The surface covered by the binder was a patch of loops and helix, with a little β-strand, on a bacterial BRCT domain-containing protein. It offered leucine, valine and proline side chains alongside polar and charged ones. The binder was a nanobody, whose three variable loops, CDR1 to CDR3, rest on a conserved framework.

Target sequence: MNPDNPFIGKSIAVTGKLDNYTRDGIKARLLELGAKPVSKVSGRTDYLILGTRPGNKLVKALALEITVLSEQEFERMNS

Starting nanobody: QVQLQESGGGLVQAGGSLRLSCAASGNTSSLGYMGWYRQAPGKEREFVAAIVWDDETFYADSVKGRFTISRDNAKNTVYLQMNSLKPEDTAVYYCASTNRNYWGQGTQVTVSS

All structures and effects on binding were computed, not measured, and may be mistaken. Residues are numbered sequentially along each chain, not by an antibody scheme. Each variant was made from the baseline, the best design up to that point, and compared with it.

The first mutation was S29→K in CDR1. The starting nanobody had no reliable placement on the target, so the serine had no assignable contacts. Lysine was predicted to be tolerated, without benefit, and was not kept. The placement remained uncertain, leaving no contacts to interpret.

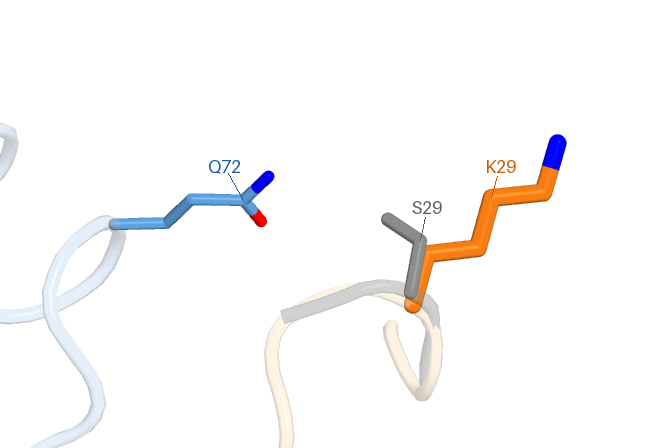
S29→K near target Q72, with the old side chain in gray, the new one in orange and the target's residues in blue. Dashes in these pictures mark polar contacts in a single prediction; the description keeps to bonds found in a majority of the models.

R100→N replaced a long, positive CDR3 side chain, whose partners were likewise unknown, with a short neutral amide. The prediction was essentially unchanged, and the starting design remained the baseline. Removing this charge did not settle the nanobody on the target.

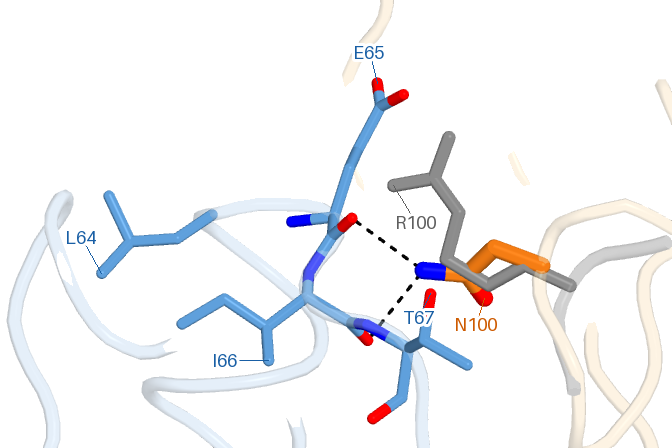
R100→N beside target L64, E65, I66 and T67.

In CDR1, G32→L put a branched hydrophobic side chain in place of a glycine with no defined contacts. This was predicted to be advantageous and became the baseline. The nanobody now took up a credible position, with its L32 resting against target V68, L69 and S70. Leucine probably supplied a nonpolar surface to bury against this loop, and it may also have made CDR1 less flexible.

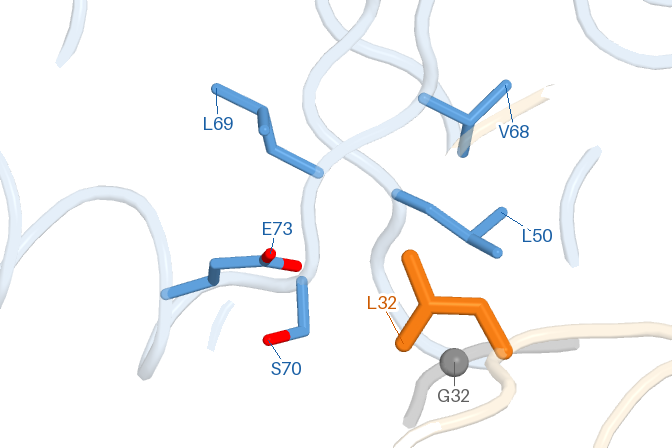
G32→L with target L50, V68, L69, S70 and E73.

F58→N changed a CDR2 phenylalanine that lay against target P54, L58 and V59. The mutation was predicted to be severely damaging and was discarded. The complex could no longer be modelled with confidence. Those target side chains form a nonpolar patch, which a broad ring presumably covered far better than a small amide that prefers water or hydrogen-bond partners.

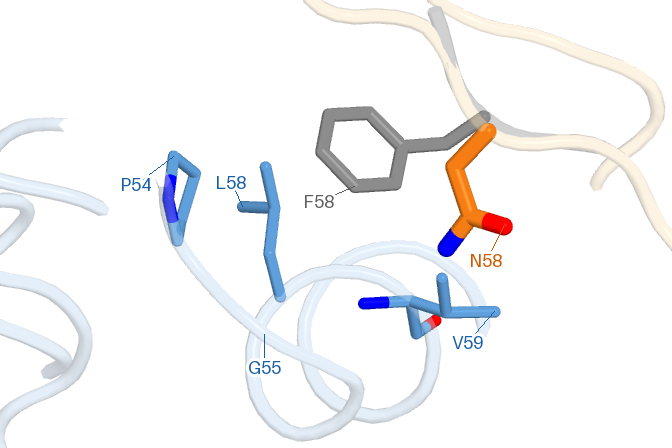
F58→N, with the variant laid onto the earlier design's pose, near target P54, G55, L58 and V59.

E56→D shortened an acidic CDR2 residue that only grazed target R53 and P54. Predicted to be tolerated, it left the baseline in place. Aspartate kept both the charge and the marginal contacts, suggesting that side-chain length mattered little here.

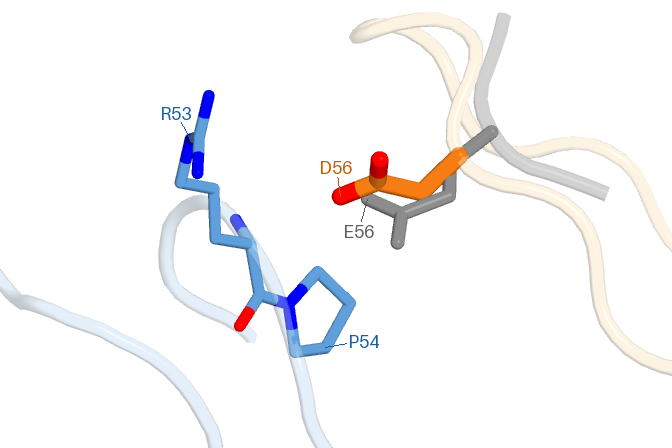
E56→D next to target R53 and P54.

D54→L + F58→M + N99→L altered CDR2 and CDR3 together. Binder D54 had brushed target T52 and R53, binder F58 had covered the patch around target P54, and binder N99 had leaned on target V68 and hydrogen-bonded to its backbone. The combination was predicted to be strongly damaging and was dropped. No dependable binding geometry remained. Losing the ring and losing the amide's hydrogen bond were both plausible causes, but the effects could not be separated.

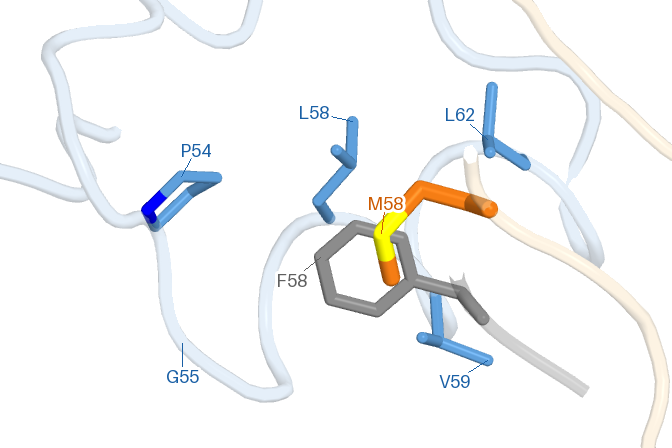
F58→M among target P54, G55, L58, V59 and L62.

The next variant was L32→R + D54→Y + Y59→M. Binder L32 had sat against target V68, L69 and S70, while in CDR2, D54 had skimmed target T52 and R53, and Y59 had just reached target V59. A severely damaging effect was predicted, so the baseline stood. Again the nanobody had no trustworthy placement. Putting a charge into the leucine's largely nonpolar contact was a likely cause, though the other mutations may have contributed.

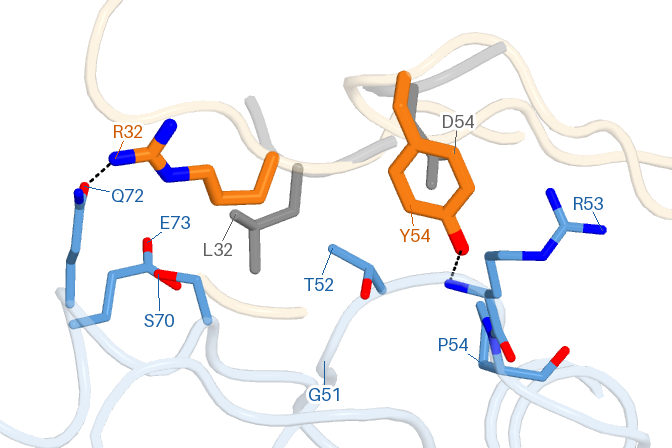
L32→R + D54→Y with target residues including T52, R53, S70 and E73.

Y33→W + E56→D + R100→F involved all three loops. Binder Y33 had contacted target L62 and V68, binder E56 had grazed target R53 and P54, and binder R100 had lacked a consistent partner. Together the mutations were predicted to be advantageous, and all were carried forward.

Binder W33 and F100 both met target L62, F100 also reached target E65, and binder D56 stayed marginal. Elsewhere, binder L32 gained target L50, and framework residues Y37 and F47 gained target L62 and V59 respectively, although binder N99 lost its backbone hydrogen bond. Surrounding the helix's leucine with aromatic rings may have outweighed that loss. Since E56→D had been neutral alone, the new aromatics were the likelier contributors, but this variant isolated neither.

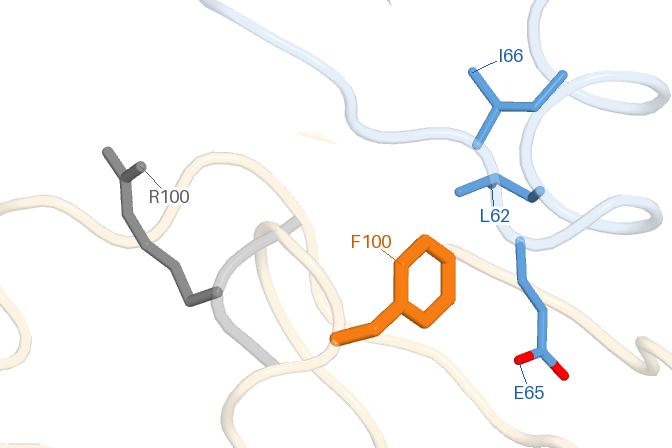
R100→F, with the old binder laid onto the new pose, near target L62, E65 and I66.

L32→Y placed a ring where the binder's leucine touched target L50, V68, L69 and S70. It was predicted to be damaging, and leucine stayed. Tyrosine retained only target S70. Its longer, rigid side chain apparently could not follow the nonpolar surface that the branched leucine fitted, so a larger residue ended up covering less.

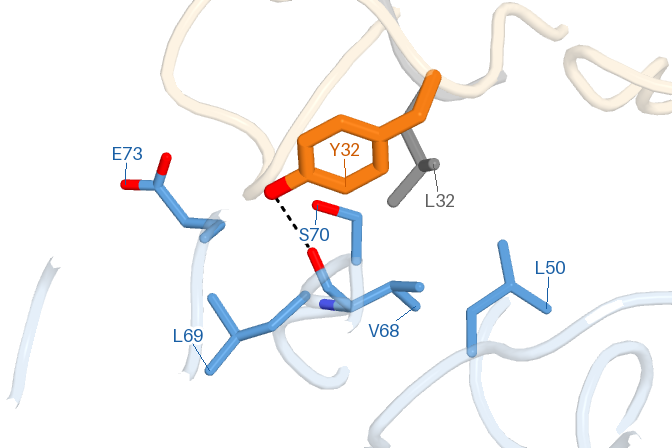
L32→Y beside target L50, V68, L69, S70 and E73.

W53→R exchanged a CDR2 tryptophan that made only glancing contact with target L50 and T52. The exchange was predicted to be advantageous and entered the baseline. Arginine found no lasting partner, but binder V52 now pressed on target P54 and binder D56 on target R53, while binder L32 lost target L50. Removing a bulky, poorly engaged ring may have let its neighbours settle closer to the target loop.

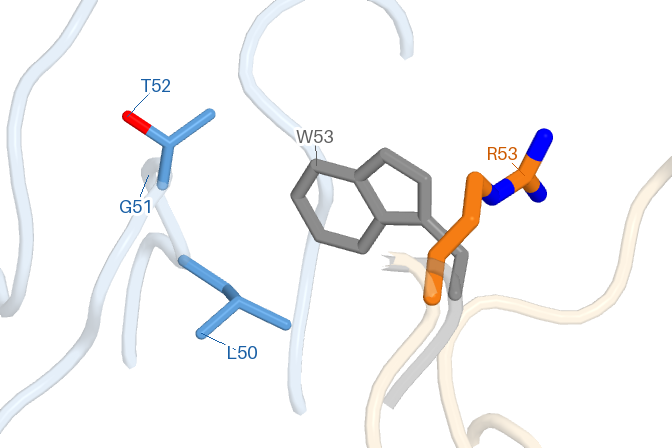
W53→R near target L50, G51 and T52.

M34→T concerned a CDR1 residue with no regular contact across the interface. Threonine was predicted to be tolerated but was not adopted. It did not engage the target either, and the contact between binder V52 and target P54 disappeared at no evident cost.

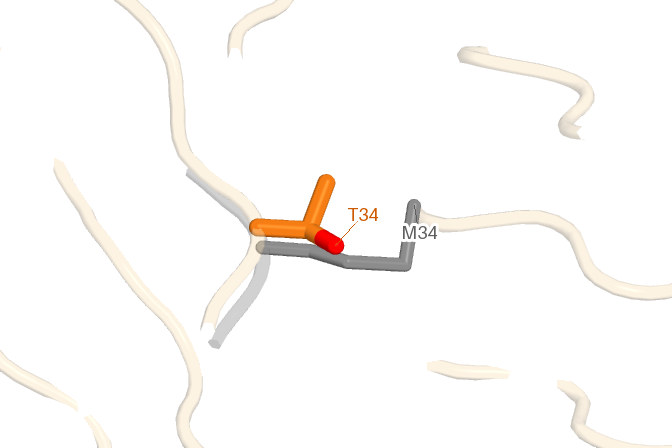
M34→T, with no target residue close enough to be drawn.

L32→A trimmed the side chain lying on target V68, L69 and S70 to a methyl group. The predicted effect was damaging, and the baseline was retained. Alanine still reached target L69 and S70 but not V68, and framework F47 lost target A63. Glycine, alanine and tyrosine had now each fared worse than leucine, which suggested a need for both sufficient reach and a suitable shape.

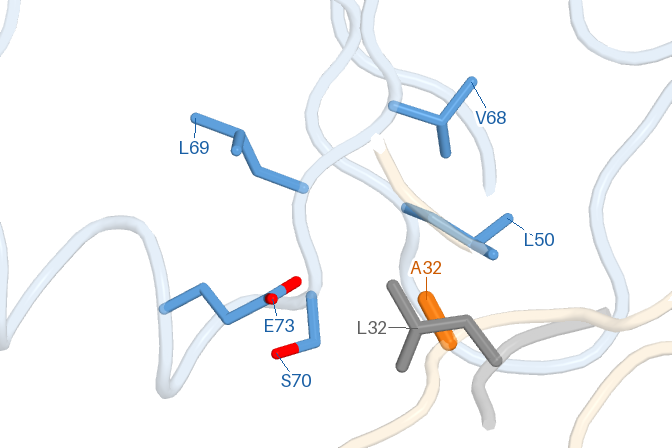
L32→A with target L50, V68, L69, S70 and E73.

In M34→T + V52→I + D55→G, only the CDR2 valine had held a persistent target contact, with P54. This set was predicted to be advantageous and became the baseline. Isoleucine stayed on that proline, binder T34 and G55 remained unengaged, and binder D56 no longer rested against target R53. The contacts did not explain the gain. M34→T had been neutral alone, so fuller coverage by isoleucine or an easier loop turn through glycine were reasonable guesses.

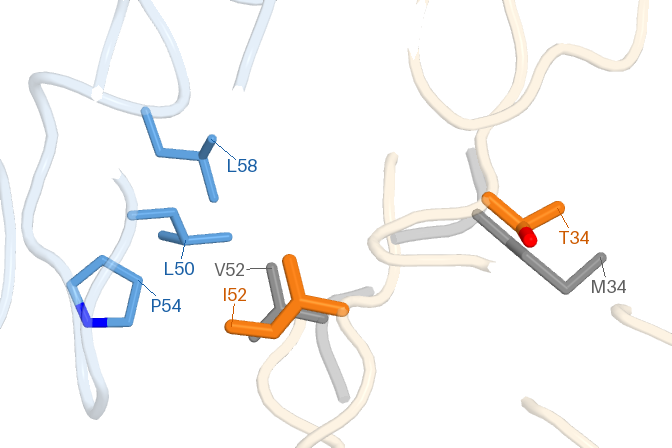
V52→I + M34→T, shown with target L50, P54 and L58.

T28→I + T98→G replaced threonines in CDR1 and CDR3, neither of which had a stable partner on the target. An advantageous effect was predicted, and both mutations were kept. The new residues made no sustained contact either. Any benefit was presumably indirect, perhaps through loop shape, and could not be assigned to one of them.

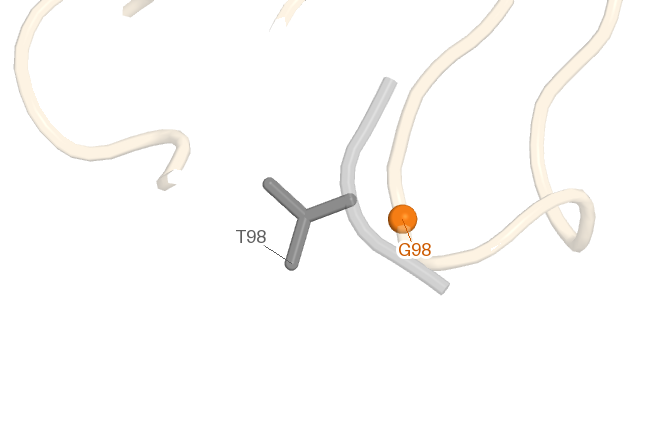
T98→G, with no target residue near enough to appear.

W33→Y restored the original CDR1 residue at a point when the tryptophan lay against target L62 and V68. The reversal was predicted to be damaging, so tryptophan remained. Tyrosine touched the same residues, but the larger indole probably covered them more completely. This single mutation supported a contribution from W33 that the earlier combination could not establish.

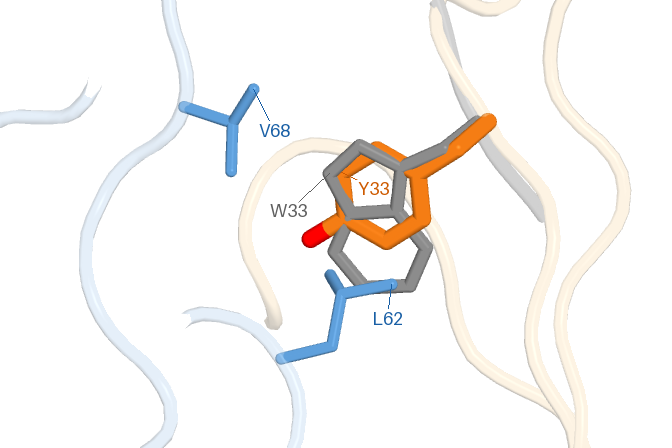
W33→Y against target L62 and V68.

I52→F + Y59→W + F100→K changed the binder's isoleucine on target P54, its tyrosine at the fringe of target V59 and its phenylalanine on target E65. The variant was predicted to be severely damaging and was set aside.

Binder F52 met target L50, L58 and L62 instead of P54, and binder W59 stayed peripheral. Binder K100 lay against target E65 and hydrogen-bonded to its backbone, and framework Y37 also reached that glutamate. However, binder L32 lost target S70, and binder W33 lost target V68. The ring at position 52 may have crowded CDR1, although no mutation was isolated. New contacts, even a hydrogen bond, did not guarantee a better design.

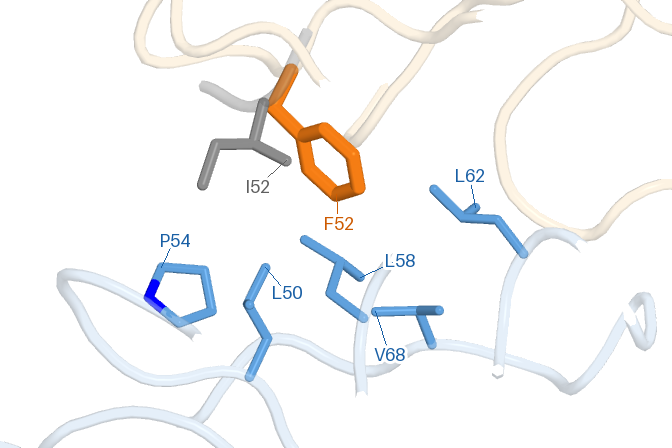
I52→F among target L50, P54, L58, L62 and V68.

D54→G removed a CDR2 side chain that lightly touched target T52 and R53. The loss was predicted to be tolerated, and the baseline did not change. Glycine had no consistent contact, implying that the aspartate contributed little despite the nearby positive charge.

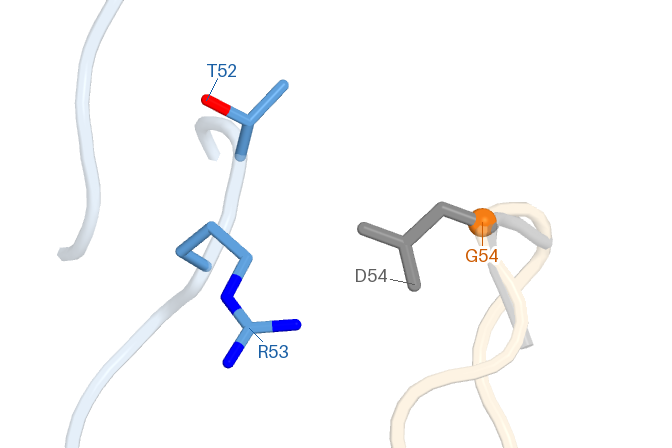
D54→G near target T52 and R53.

I52→V + N99→V + F100→M altered three contacting residues. Binder I52 had rested on target P54, binder N99 on target T67 and V68, and binder F100 on target E65. By this stage the asparagine had also regained its hydrogen bond to the V68 backbone. The mutations were predicted to be damaging as a group and were not kept. Binder V52 still met target P54, but both CDR3 positions disengaged, while binder D54 gained a hydrogen bond to the backbone of target R53. The lost CDR3 contacts seemed the likeliest cause, though the smaller residue at 52 could have shared in it.

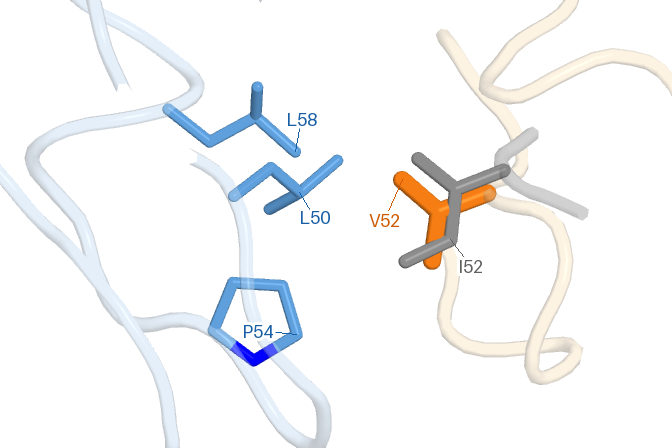
I52→V with target L50, P54 and L58.

The best design overall carried T28→I + G32→L + Y33→W + M34→T + V52→I + W53→R + D55→G + E56→D + T98→G + R100→F. It was predicted to be far better than the start, and its interface was modelled with confidence.

Final nanobody: QVQLQESGGGLVQAGGSLRLSCAASGNISSLLWTGWYRQAPGKEREFVAAIIRDGDTFYADSVKGRFTISRDNAKNTVYLQMNSLKPEDTAVYYCASGNFNYWGQGTQVTVSS

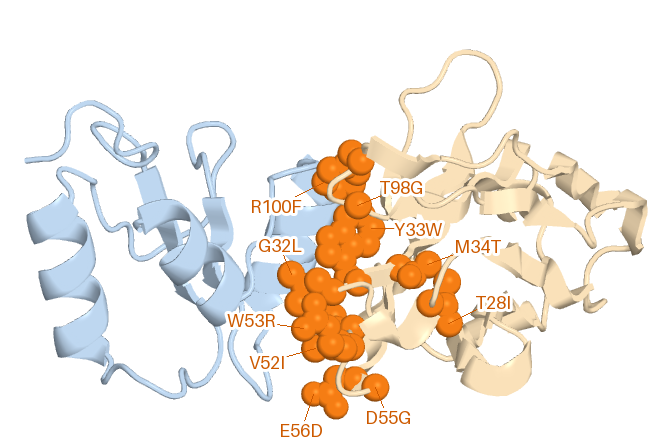
The whole final complex, with the target in pale blue, the binder in pale orange and the side chains that differ from the start as orange spheres.

Against this target, the predictions favored well-fitted nonpolar side chains supported by a few polar contacts. The clearest preferences were for a branched leucine at binder position 32, against target L50, V68, L69 and S70; a broad tryptophan at 33, over target L62 and V68; and a phenylalanine at 58, on target P54, L58 and V59.

Support was less direct for an aliphatic residue at binder position 52 on target P54, an asparagine at 99 bonding to the backbone of target V68, and a phenylalanine at 100 on target E65, because those choices were tested only in combinations. The framework also took part, through residues that were never varied. Its Y37 lay against target L62 and hydrogen-bonded to that backbone, its F47 covered target V59, L62 and A63, and its R45 formed a salt bridge with target E65.

Away from the main contacts, the predictions preferred arginine to tryptophan at binder position 53 and were indifferent to the single mutations at 34, 54 and 56. They argued against a tiny residue or a tyrosine at 32, the smaller ring at 33 and a small polar residue at 58. More tentatively, they disfavored combinations that put a charge at 32, placed a ring at 52 or removed the amide at 99.